AlpA family phage regulatory protein, from Betaproteobacteria, is the target here, and the sequence shown may be only one domain of it. Proteins of this family are generally small DNA-binding regulators of transcription.

Target sequence: MAQRINQGAIPDALKNFDTLPDAANVRDKVVAGLFGCSVPTVWRMAKDGRLPRPRKLSERVTAWNVGQLRAALRAAG

The binder is a nanobody, a single antibody domain that reaches its target mainly through three loops, CDR1, CDR2 and CDR3. Its residues are numbered sequentially along the chain shown, not by an antibody scheme.

Starting nanobody: DVQLQASGGGSVQAGGSLRLSCVASQNVSGFYVTGWYRQVPGSQRERVALIVGGTPYYAGSVEGRFTISRDNAKNSIYLQMNNLKPEDSAVYYCRALDETEYWGQGTQVTVSS

Here is the predicted structure of the unmutated complex.
């Protein structure tokens, strides 16, 4: 049986991920949506090396490189 | 609400093929991410193949053997699995994401050597 999960608004960067340049950066909710896991799981996997590490773009903004995320979507299975 | 129904699993010998289907109760063209995941009991769910926008992505372990596709006319997402190996044995779950995330109930794939 299919199970619906209400996540609220979907980030624009997730909706348009296919058109983002590799140099772009996206936040944790986009990563969670791409990989099908929770936001806490995204941070845990980044810390233990199963996902690319994010970088701090400013004091309040930490984000993931789109090109690295595309490589991770193709890597290791 | 969108319902996803996964089917097409079964038992097959190593080297064989299966085609999984995931039928959505509503139009699949509106999903931003669609894909297939698999899980062996006692392990974390593993990503197999996704379509993000119009671009397919495959886990390294299945690349060259599996093909993901969408058929908007049939409201379906497919996974063609060729050259199956015993390590491909798992329950396969389809996923679709629009404003909400939807998961199918799974279909069992068993590959014997």
């Amino acid at each position: 049986m299919a199970q619906r999960i209400n996540q609220g608004a979907i980030p624009d960067a997730l909706k348009n991920f296919d058109t983002l340049p590799d140099a772009a950066n996206v936040r944790d909710k986009v990563v969670a949506g791409l990989f099908g896991c929770s936001v806490p799981t995204v941070w845990r996997m980044a810390k233990d090396g199963r996902l690319p590490r994010p970088r701090k773009l400013s004091e309040r903004v930490t984000a993931w490189n789109v090109g690295q995320l595309r490589a991770a979507l193709r890597a290791a299975g | 609400d969108v319902q996803l129904q996964a089917s097409g699993g079964g038992s097959v010998q190593a080297g064989g093929s299966l085609r999984l289907s995931c039928v959505a109760s509503q139009n699949v063209s509106g999903f931003y991410v669609t894909g297939w995941y698999r899980q062996v009991p006692g392990s974390q769910r593993e990503r197999v193949a996704l379509i993000v926008g119009g671009t397919p992505y495959y886990a390294g372990s299945v690349e060259g053997r599996f093909t993901i596709s969408r058929d908007n006319a049939k409201n379906s997402i497919y996974l063609q699995m060729n050259n199956l190996k015993p390590e491909d044995s798992a329950v396969y779950y389809c996923r679709a994401l629009d404003e909400t995330e939807y998961w199918g109930q799974g279909t069992q794939v068993t590959v014997s050597s």

The site on the target is mostly helical. Leu14, Phe17, Leu34, Phe35 and Leu73 give it a greasy character, Lys15, Arg70 and Arg74 make much of its rim positive, and Asp18 adds a negative charge. Loop residues Ile10, Gly36, Arg50 and Ala75 to Gly77 complete it. Every structure, contact and ranking described here is computed; nothing has been measured at the bench.

In the starting model, the binder's CDR2 does much of the holding. Val52 sits against target Phe17 and Leu34, Thr55 hydrogen-bonds to Asp18, and Tyr57 covers Arg70, Leu73 and Arg74. From CDR3, binder Arg95 hydrogen-bonds to the backbone of target Gly33, and Leu97 rests on Leu14 and Gly33. Framework residues Tyr37 and Arg47 reach the backbone of Phe35 and of Ala72 and Leu73.

The first variant carries Asp98→Tyr, in the binder's CDR3. It ranks better than the starting design and becomes the working design. The contacts don't explain why: residue 98 only grazes target Ile10 before and after, and the model even loses a salt bridge between binder Glu99 and target Lys15. One possible reason is that an aromatic ring suits the neighborhood of Ile10 better than a charge does.

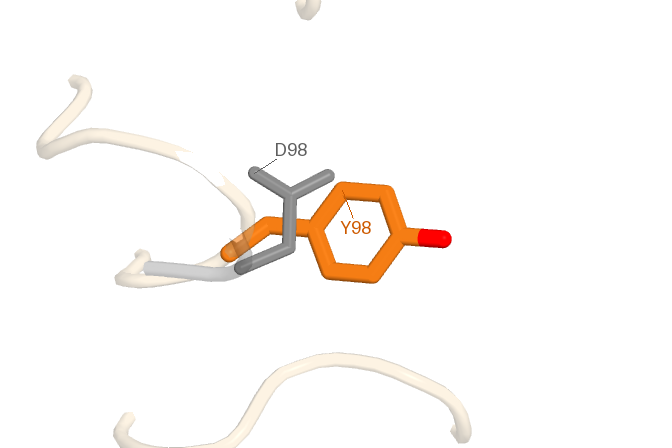
Close-up of Asp98→Tyr, old side chain gray and new one orange; target residues are blue in these views, but none is close enough to be drawn here. Throughout, dashed lines are the polar contacts of just the one model drawn; the text counts only contacts that most of the models share.

The next variant combines Ala59→Val, at the end of CDR2, with Arg95→Leu in CDR3. It ranks far worse, and the working design stands. Ala59 lies lightly by target Arg74, Ala75 and Ala76, while Arg95 hydrogen-bonds to the backbone of Gly33 and Leu34 and rests on Gly36. Leucine cannot make those side-chain hydrogen bonds, which probably matters, but the new side chains are not placed reliably and the two substitutions cannot be separated.

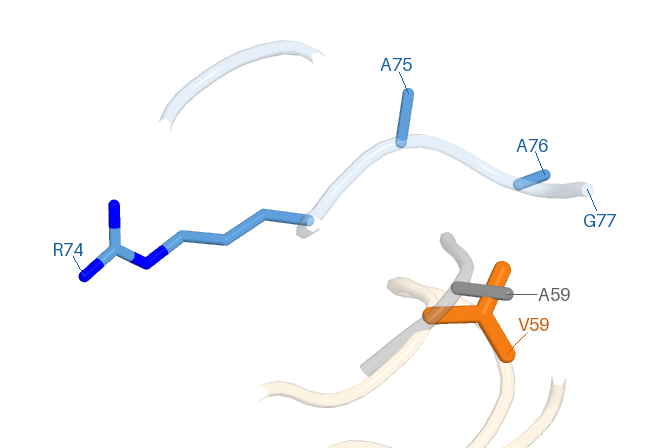
Close-up of Ala59→Val beside target residues Arg74, Ala75, Ala76 and Gly77.

Glu99→Gln, also in CDR3, removes a negative charge while keeping a similar size and polarity. This variant ranks about level with the working design, which is kept. Both side chains sit loosely near target Ile10. With the salt bridge to Lys15 already absent from the working design, there is presumably little for the charge to do.

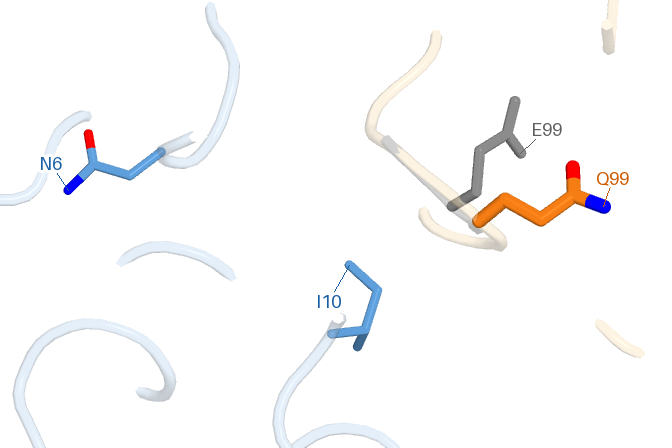
Close-up of Glu99→Gln with target residues Asn6 and Ile10.

Ala59→Lys and Arg95→Ile come together in the following variant. The pair is predicted to destabilize the complex by a wide margin, so neither is carried forward. Once more the model gives no trustworthy position for the new side chains near Arg74 to Ala76 or near Gly33 to Gly36. Isoleucine, like leucine, cannot replace arginine's hydrogen bonds, a likely part of the loss, though lysine's share remains unknown.

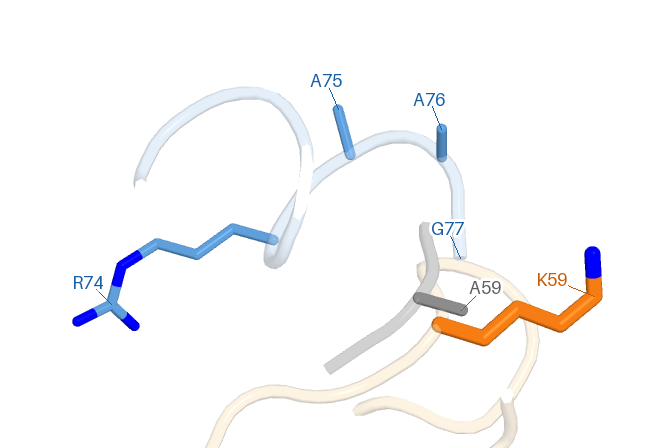
Close-up of Ala59→Lys beside target residues Arg74, Ala75, Ala76 and Gly77.

Leu97→Phe puts an aromatic ring in the middle of CDR3. The variant ranks far worse, and leucine stays. Leu97 rests on target Leu14 and Gly33; phenylalanine keeps Leu14, gives up Gly33 and touches Ile10 instead, with binder Glu99 also drawn against Ile10. The larger ring is probably too bulky for the space beside Gly33.

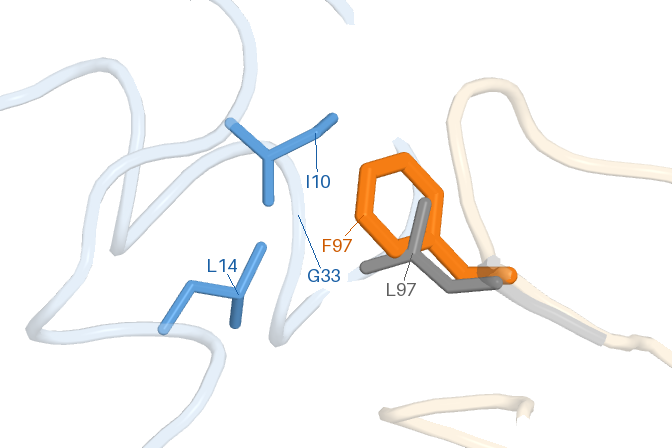
Close-up of Leu97→Phe with target residues Ile10, Leu14 and Gly33.

Val33→Trp makes a small CDR1 side chain very large. It is predicted to destabilize the complex severely, and the working design is unchanged. Val33 sits lightly among target Leu14, Gly33 and Leu34, whereas the tryptophan has no dependable position in the model. Sheer size is the likeliest objection.

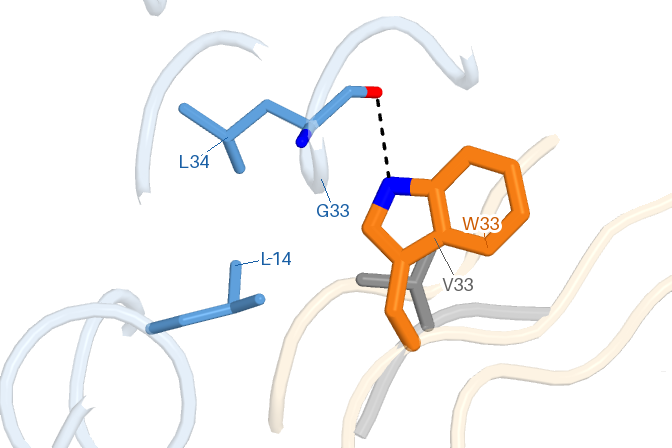
Close-up of Val33→Trp with target residues Leu14, Gly33 and Leu34.

Leu97→Ser shrinks the same CDR3 position and makes it polar. This variant ranks worse, though not as drastically as the phenylalanine one, and is dropped. Serine leaves Leu14 and only brushes Gly33. The short polar side chain probably cannot replace leucine's greasy contact.

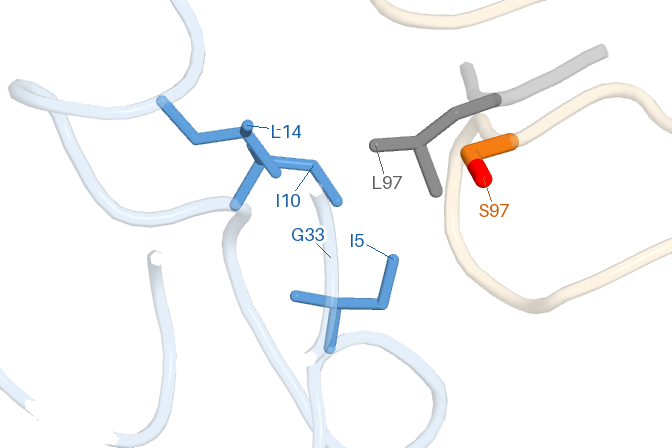
Close-up of Leu97→Ser with target residues Ile5, Ile10, Leu14 and Gly33.

Leu50→Ile, at the start of CDR2, exchanges one aliphatic side chain for another of equal size. The two designs rank about the same, and the working design keeps its leucine. Either residue sits lightly by target Leu34 and Leu73, as expected from such similar chemistry. The model also drops the hydrogen bonds from Tyr37 to the backbone of Phe35 and from Arg95 to that of Leu34, without a clear predicted cost.

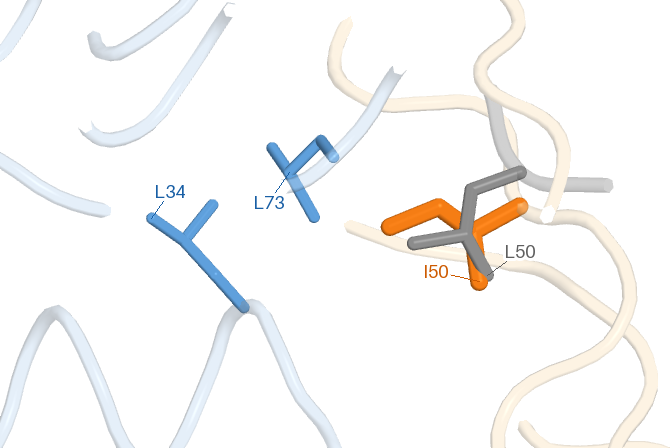
Close-up of Leu50→Ile with target residues Leu34 and Leu73.

Glu99→Leu returns to CDR3, this time with a greasy side chain. The variant ranks far worse and is set aside. Its contacts do not account for so large a drop: leucine still only skims Ile10, now with Gly8, and the lost hydrogen bond from Arg95 to the backbone of Leu34 is also missing from the Leu50→Ile variant, which holds level. Since glutamine is tolerated here, the position may simply need to stay polar.

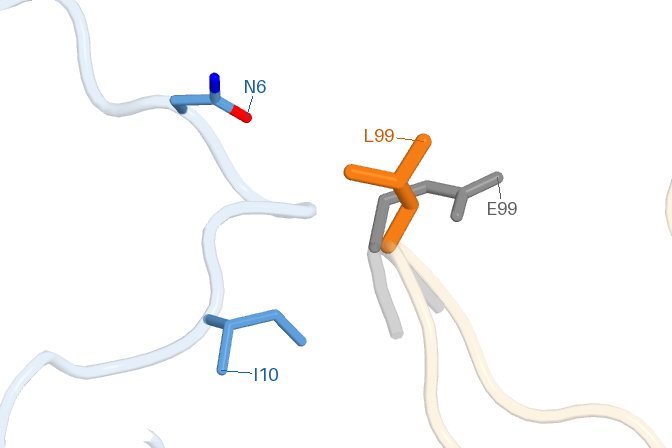
Close-up of Glu99→Leu with target residues Asn6 and Ile10.

Val33→Ile in CDR1 is paired with Thr100→Ser in CDR3. Together they are predicted to stabilize the complex, and both enter the working design. Isoleucine now rests firmly on target Leu34, where valine made only light contact; Ser100 stays loosely near Arg4 and also approaches Ile5 and Asn6. Leu97, meanwhile, loses its hold on Gly33. The slightly larger greasy side chain at 33 offers a plausible reason, but the pair was not split, so neither substitution can claim the gain.

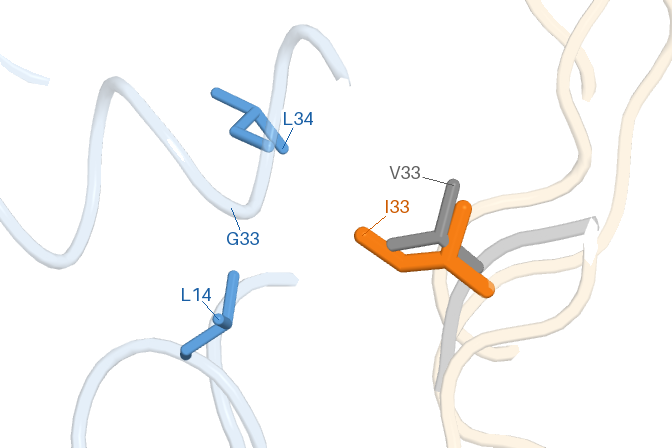
Close-up of Val33→Ile with target residues Leu14, Gly33 and Leu34.

Tyr57→Leu removes an aromatic ring and its hydroxyl from CDR2. The variant ranks far worse, and tyrosine remains. In the working design Tyr57 lies against target Arg70, Leu73 and Arg74; the leucine cannot be placed with confidence. Leucine is greasy enough for Leu73, so what is missed is probably the aromatic surface beside the two arginines.

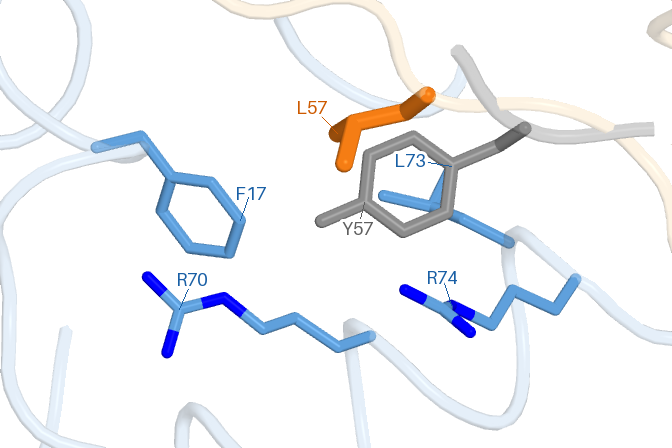
Close-up of Tyr57→Leu with target residues Phe17, Arg70, Leu73 and Arg74.

Tyr98→Asp restores the original CDR3 residue within the improved design. It ranks worse, so tyrosine is kept. As before, neither side chain does more than graze Ile10, and the aspartate variant even gains a backbone-to-backbone hydrogen bond between binder Glu101 and target Gln3. The contacts leave the preference unexplained, but it now appears in two versions of the design.

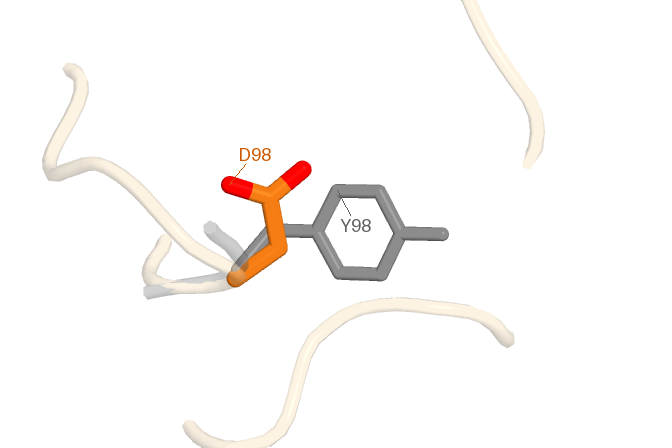
Close-up of Tyr98→Asp, with no target residue close enough to be drawn.

Leu97→Tyr tests a ring that also carries a hydroxyl. This variant is predicted to destabilize the complex strongly, and the working design retains leucine. Leu97 currently touches target Ile10 and Leu14; tyrosine keeps only Leu14. As with phenylalanine, excess bulk is the simplest inference.

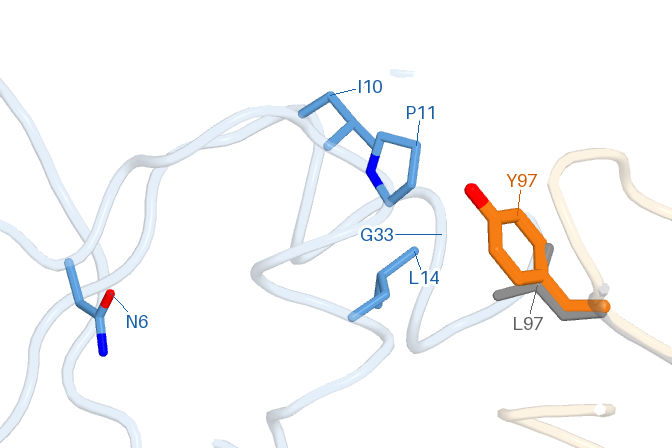
Close-up of Leu97→Tyr with target residues Asn6, Ile10, Pro11, Leu14 and Gly33.

Ser100→Arg places a long, positive side chain at the edge of CDR3. The variant ranks about even with the working design and is not adopted. Serine only skims target Arg4, Ile5 and Asn6, while the new arginine lies along Arg4, another positive residue. Added contact and like-charge repulsion may roughly cancel.

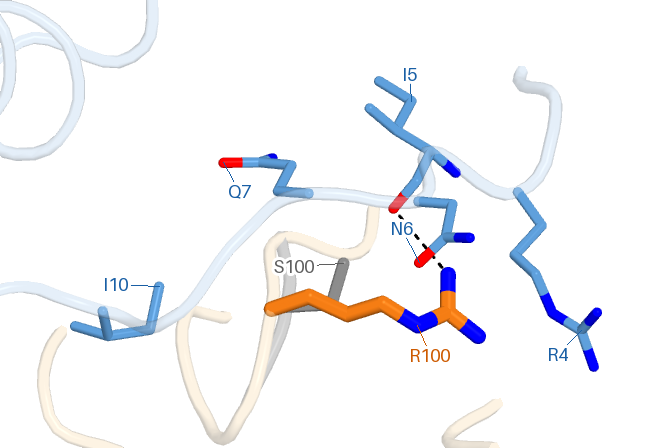
Close-up of Ser100→Arg with target residues Arg4, Ile5, Asn6, Gln7 and Ile10.

Tyr58→Glu, in CDR2, trades an aromatic side chain for a negative one. It ranks better and becomes the working design. Residue 58 itself still sits only loosely by target Leu73 and Arg74. Around it, Arg47 now rests on Phe35, the backbone of Pro56 hydrogen-bonds to Arg74, and Ser61 meets Ala76. A negative charge near Arg74 is probably favorable, although the model shows no salt bridge between them.

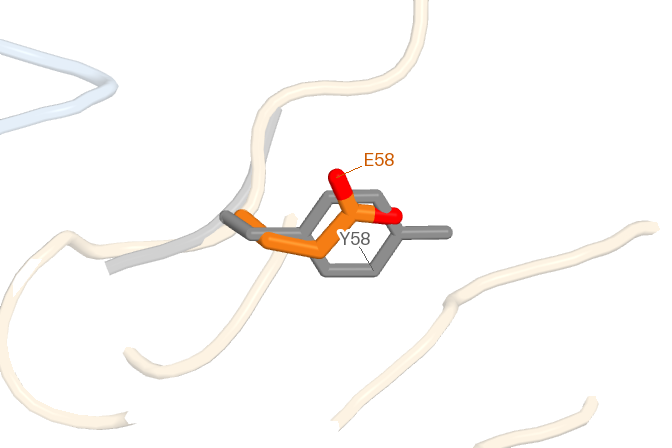
Close-up of Tyr58→Glu, with no target residue close enough to be drawn.

Val52→Arg and Tyr57→Asp change two CDR2 positions at once. The double variant ranks far worse, leaving the working design as it is. Val52 sits against Phe17 and Leu34, and Tyr57 covers Arg70, Leu73 and Arg74 while hydrogen-bonding to Arg70. Neither replacement is reliably placed. A charge facing the greasy pair probably hurts, as does losing the ring, but their shares cannot be told apart.

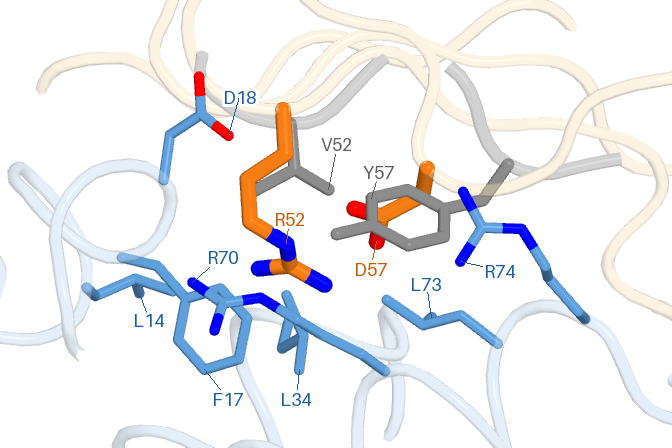
Val52→Arg and Tyr57→Asp laid onto the earlier design's pose, with target residues Leu14, Phe17, Asp18, Leu34, Arg70, Leu73 and Arg74.

Glu99→Gln appears again, now in the improved design. Its rank is essentially unchanged, and glutamate stays. Glutamine skims Gly8 and Ile10, where glutamate grazes Ile10 alone. That again suggests the charge matters little here.

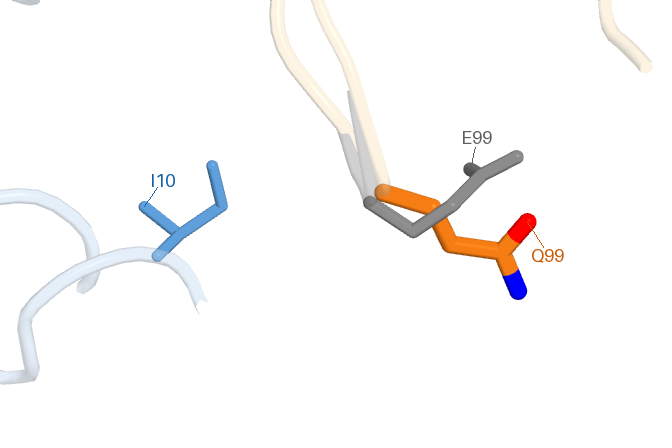
Close-up of Glu99→Gln with target residue Ile10.

Gly54→Arg gives a bare CDR2 position a long, positive side chain. The variant ranks roughly equal to the working design, which keeps glycine. The contact with target Asp18 is a hydrogen bond from the binder's backbone, and it survives the substitution. That probably explains the tolerance; no additional contact from the arginine side chain appears.

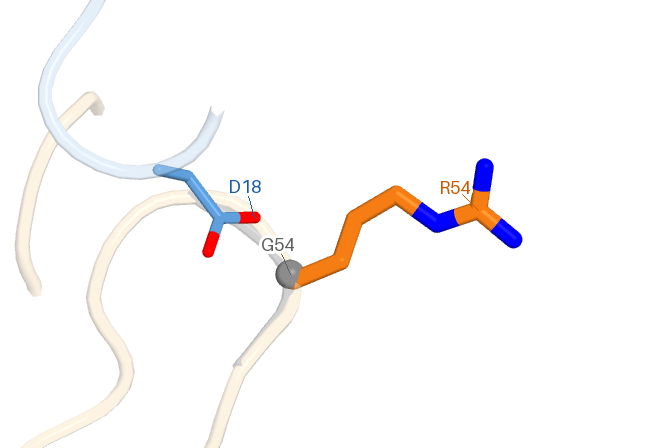
Close-up of Gly54→Arg with target residue Asp18.

Ile33→Phe in CDR1 is combined with Ser100→Met in CDR3. The pair ranks far worse, and the working design stays put. Phenylalanine touches Leu14 as well as Leu34, and methionine lies against Arg4 where serine has no steady contact, so added contact does not bring a better prediction. The ring may be too large at 33, but the two effects are not separated.

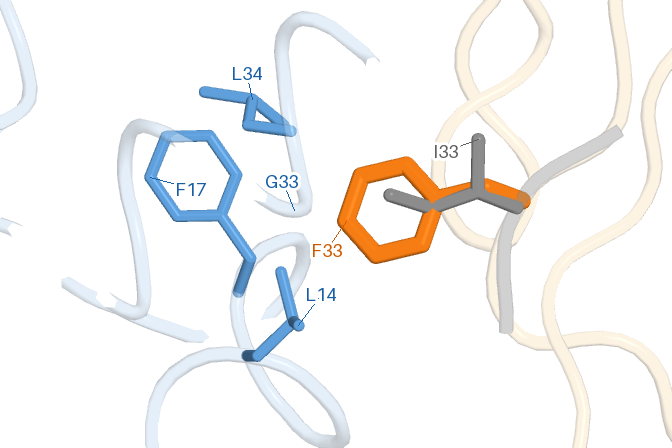
Close-up of Ile33→Phe with target residues Leu14, Phe17, Gly33 and Leu34.

The best design overall is therefore the one carrying Asp98→Tyr, Val33→Ile, Thr100→Ser and Tyr58→Glu, and it ranks far better than the starting nanobody.

Final nanobody: DVQLQASGGGSVQAGGSLRLSCVASQNVSGFYITGWYRQVPGSQRERVALIVGGTPYEAGSVEGRFTISRDNAKNSIYLQMNNLKPEDSAVYYCRALYESEYWGQGTQVTVSS

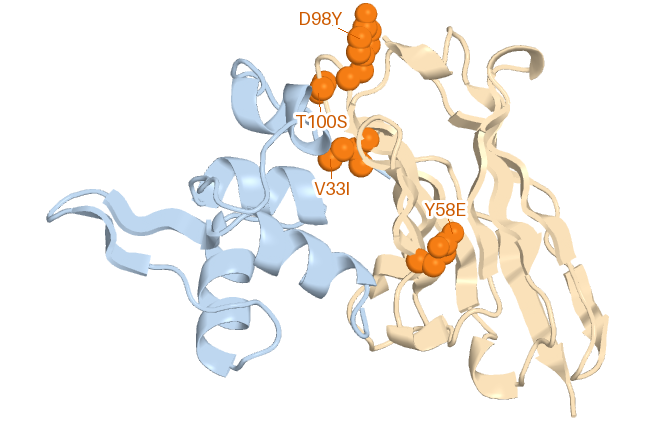
The whole final complex, target pale blue and binder pale orange, with the side chains that differ from the start as orange spheres.

What the predictions favor is a binder that fills the greasy patches with side chains of the right size and meets the polar rim with matching chemistry. At binder position 97, facing Leu14, they favor leucine: serine ranks worse, and phenylalanine and tyrosine far worse. Position 33, against Leu34, seems to want a modest aliphatic residue. Tryptophan alone ranks far worse there, while the evidence for isoleucine and against phenylalanine comes from paired substitutions.

Tyrosine at 57 looks central, spanning Arg70, Leu73 and Arg74; leucine alone is enough to cost the design heavily. Val52 suits its greasy neighbors Phe17 and Leu34, but it was changed only alongside Tyr57, so its own weight is unsettled. Arg95 plausibly earns its place through hydrogen bonds to the backbone of Gly33 and Leu34, yet it was replaced only together with Ala59. Until those pairs are split, the cautious choice is to keep all of these residues.

At the edges, the predictions favor glutamate over tyrosine at 58, near Arg74, and tyrosine over aspartate at 98, though the contacts do not explain the latter. Position 99 accepts glutamate or glutamine but not leucine. Position 54 tolerates arginine, as its hydrogen bond to Asp18 comes from the backbone, and position 100 tolerates arginine without benefiting from it. The things to avoid are oversized rings at 33 and 97, a greasy side chain at 99, and the assumption that more contact always means a better predicted binder.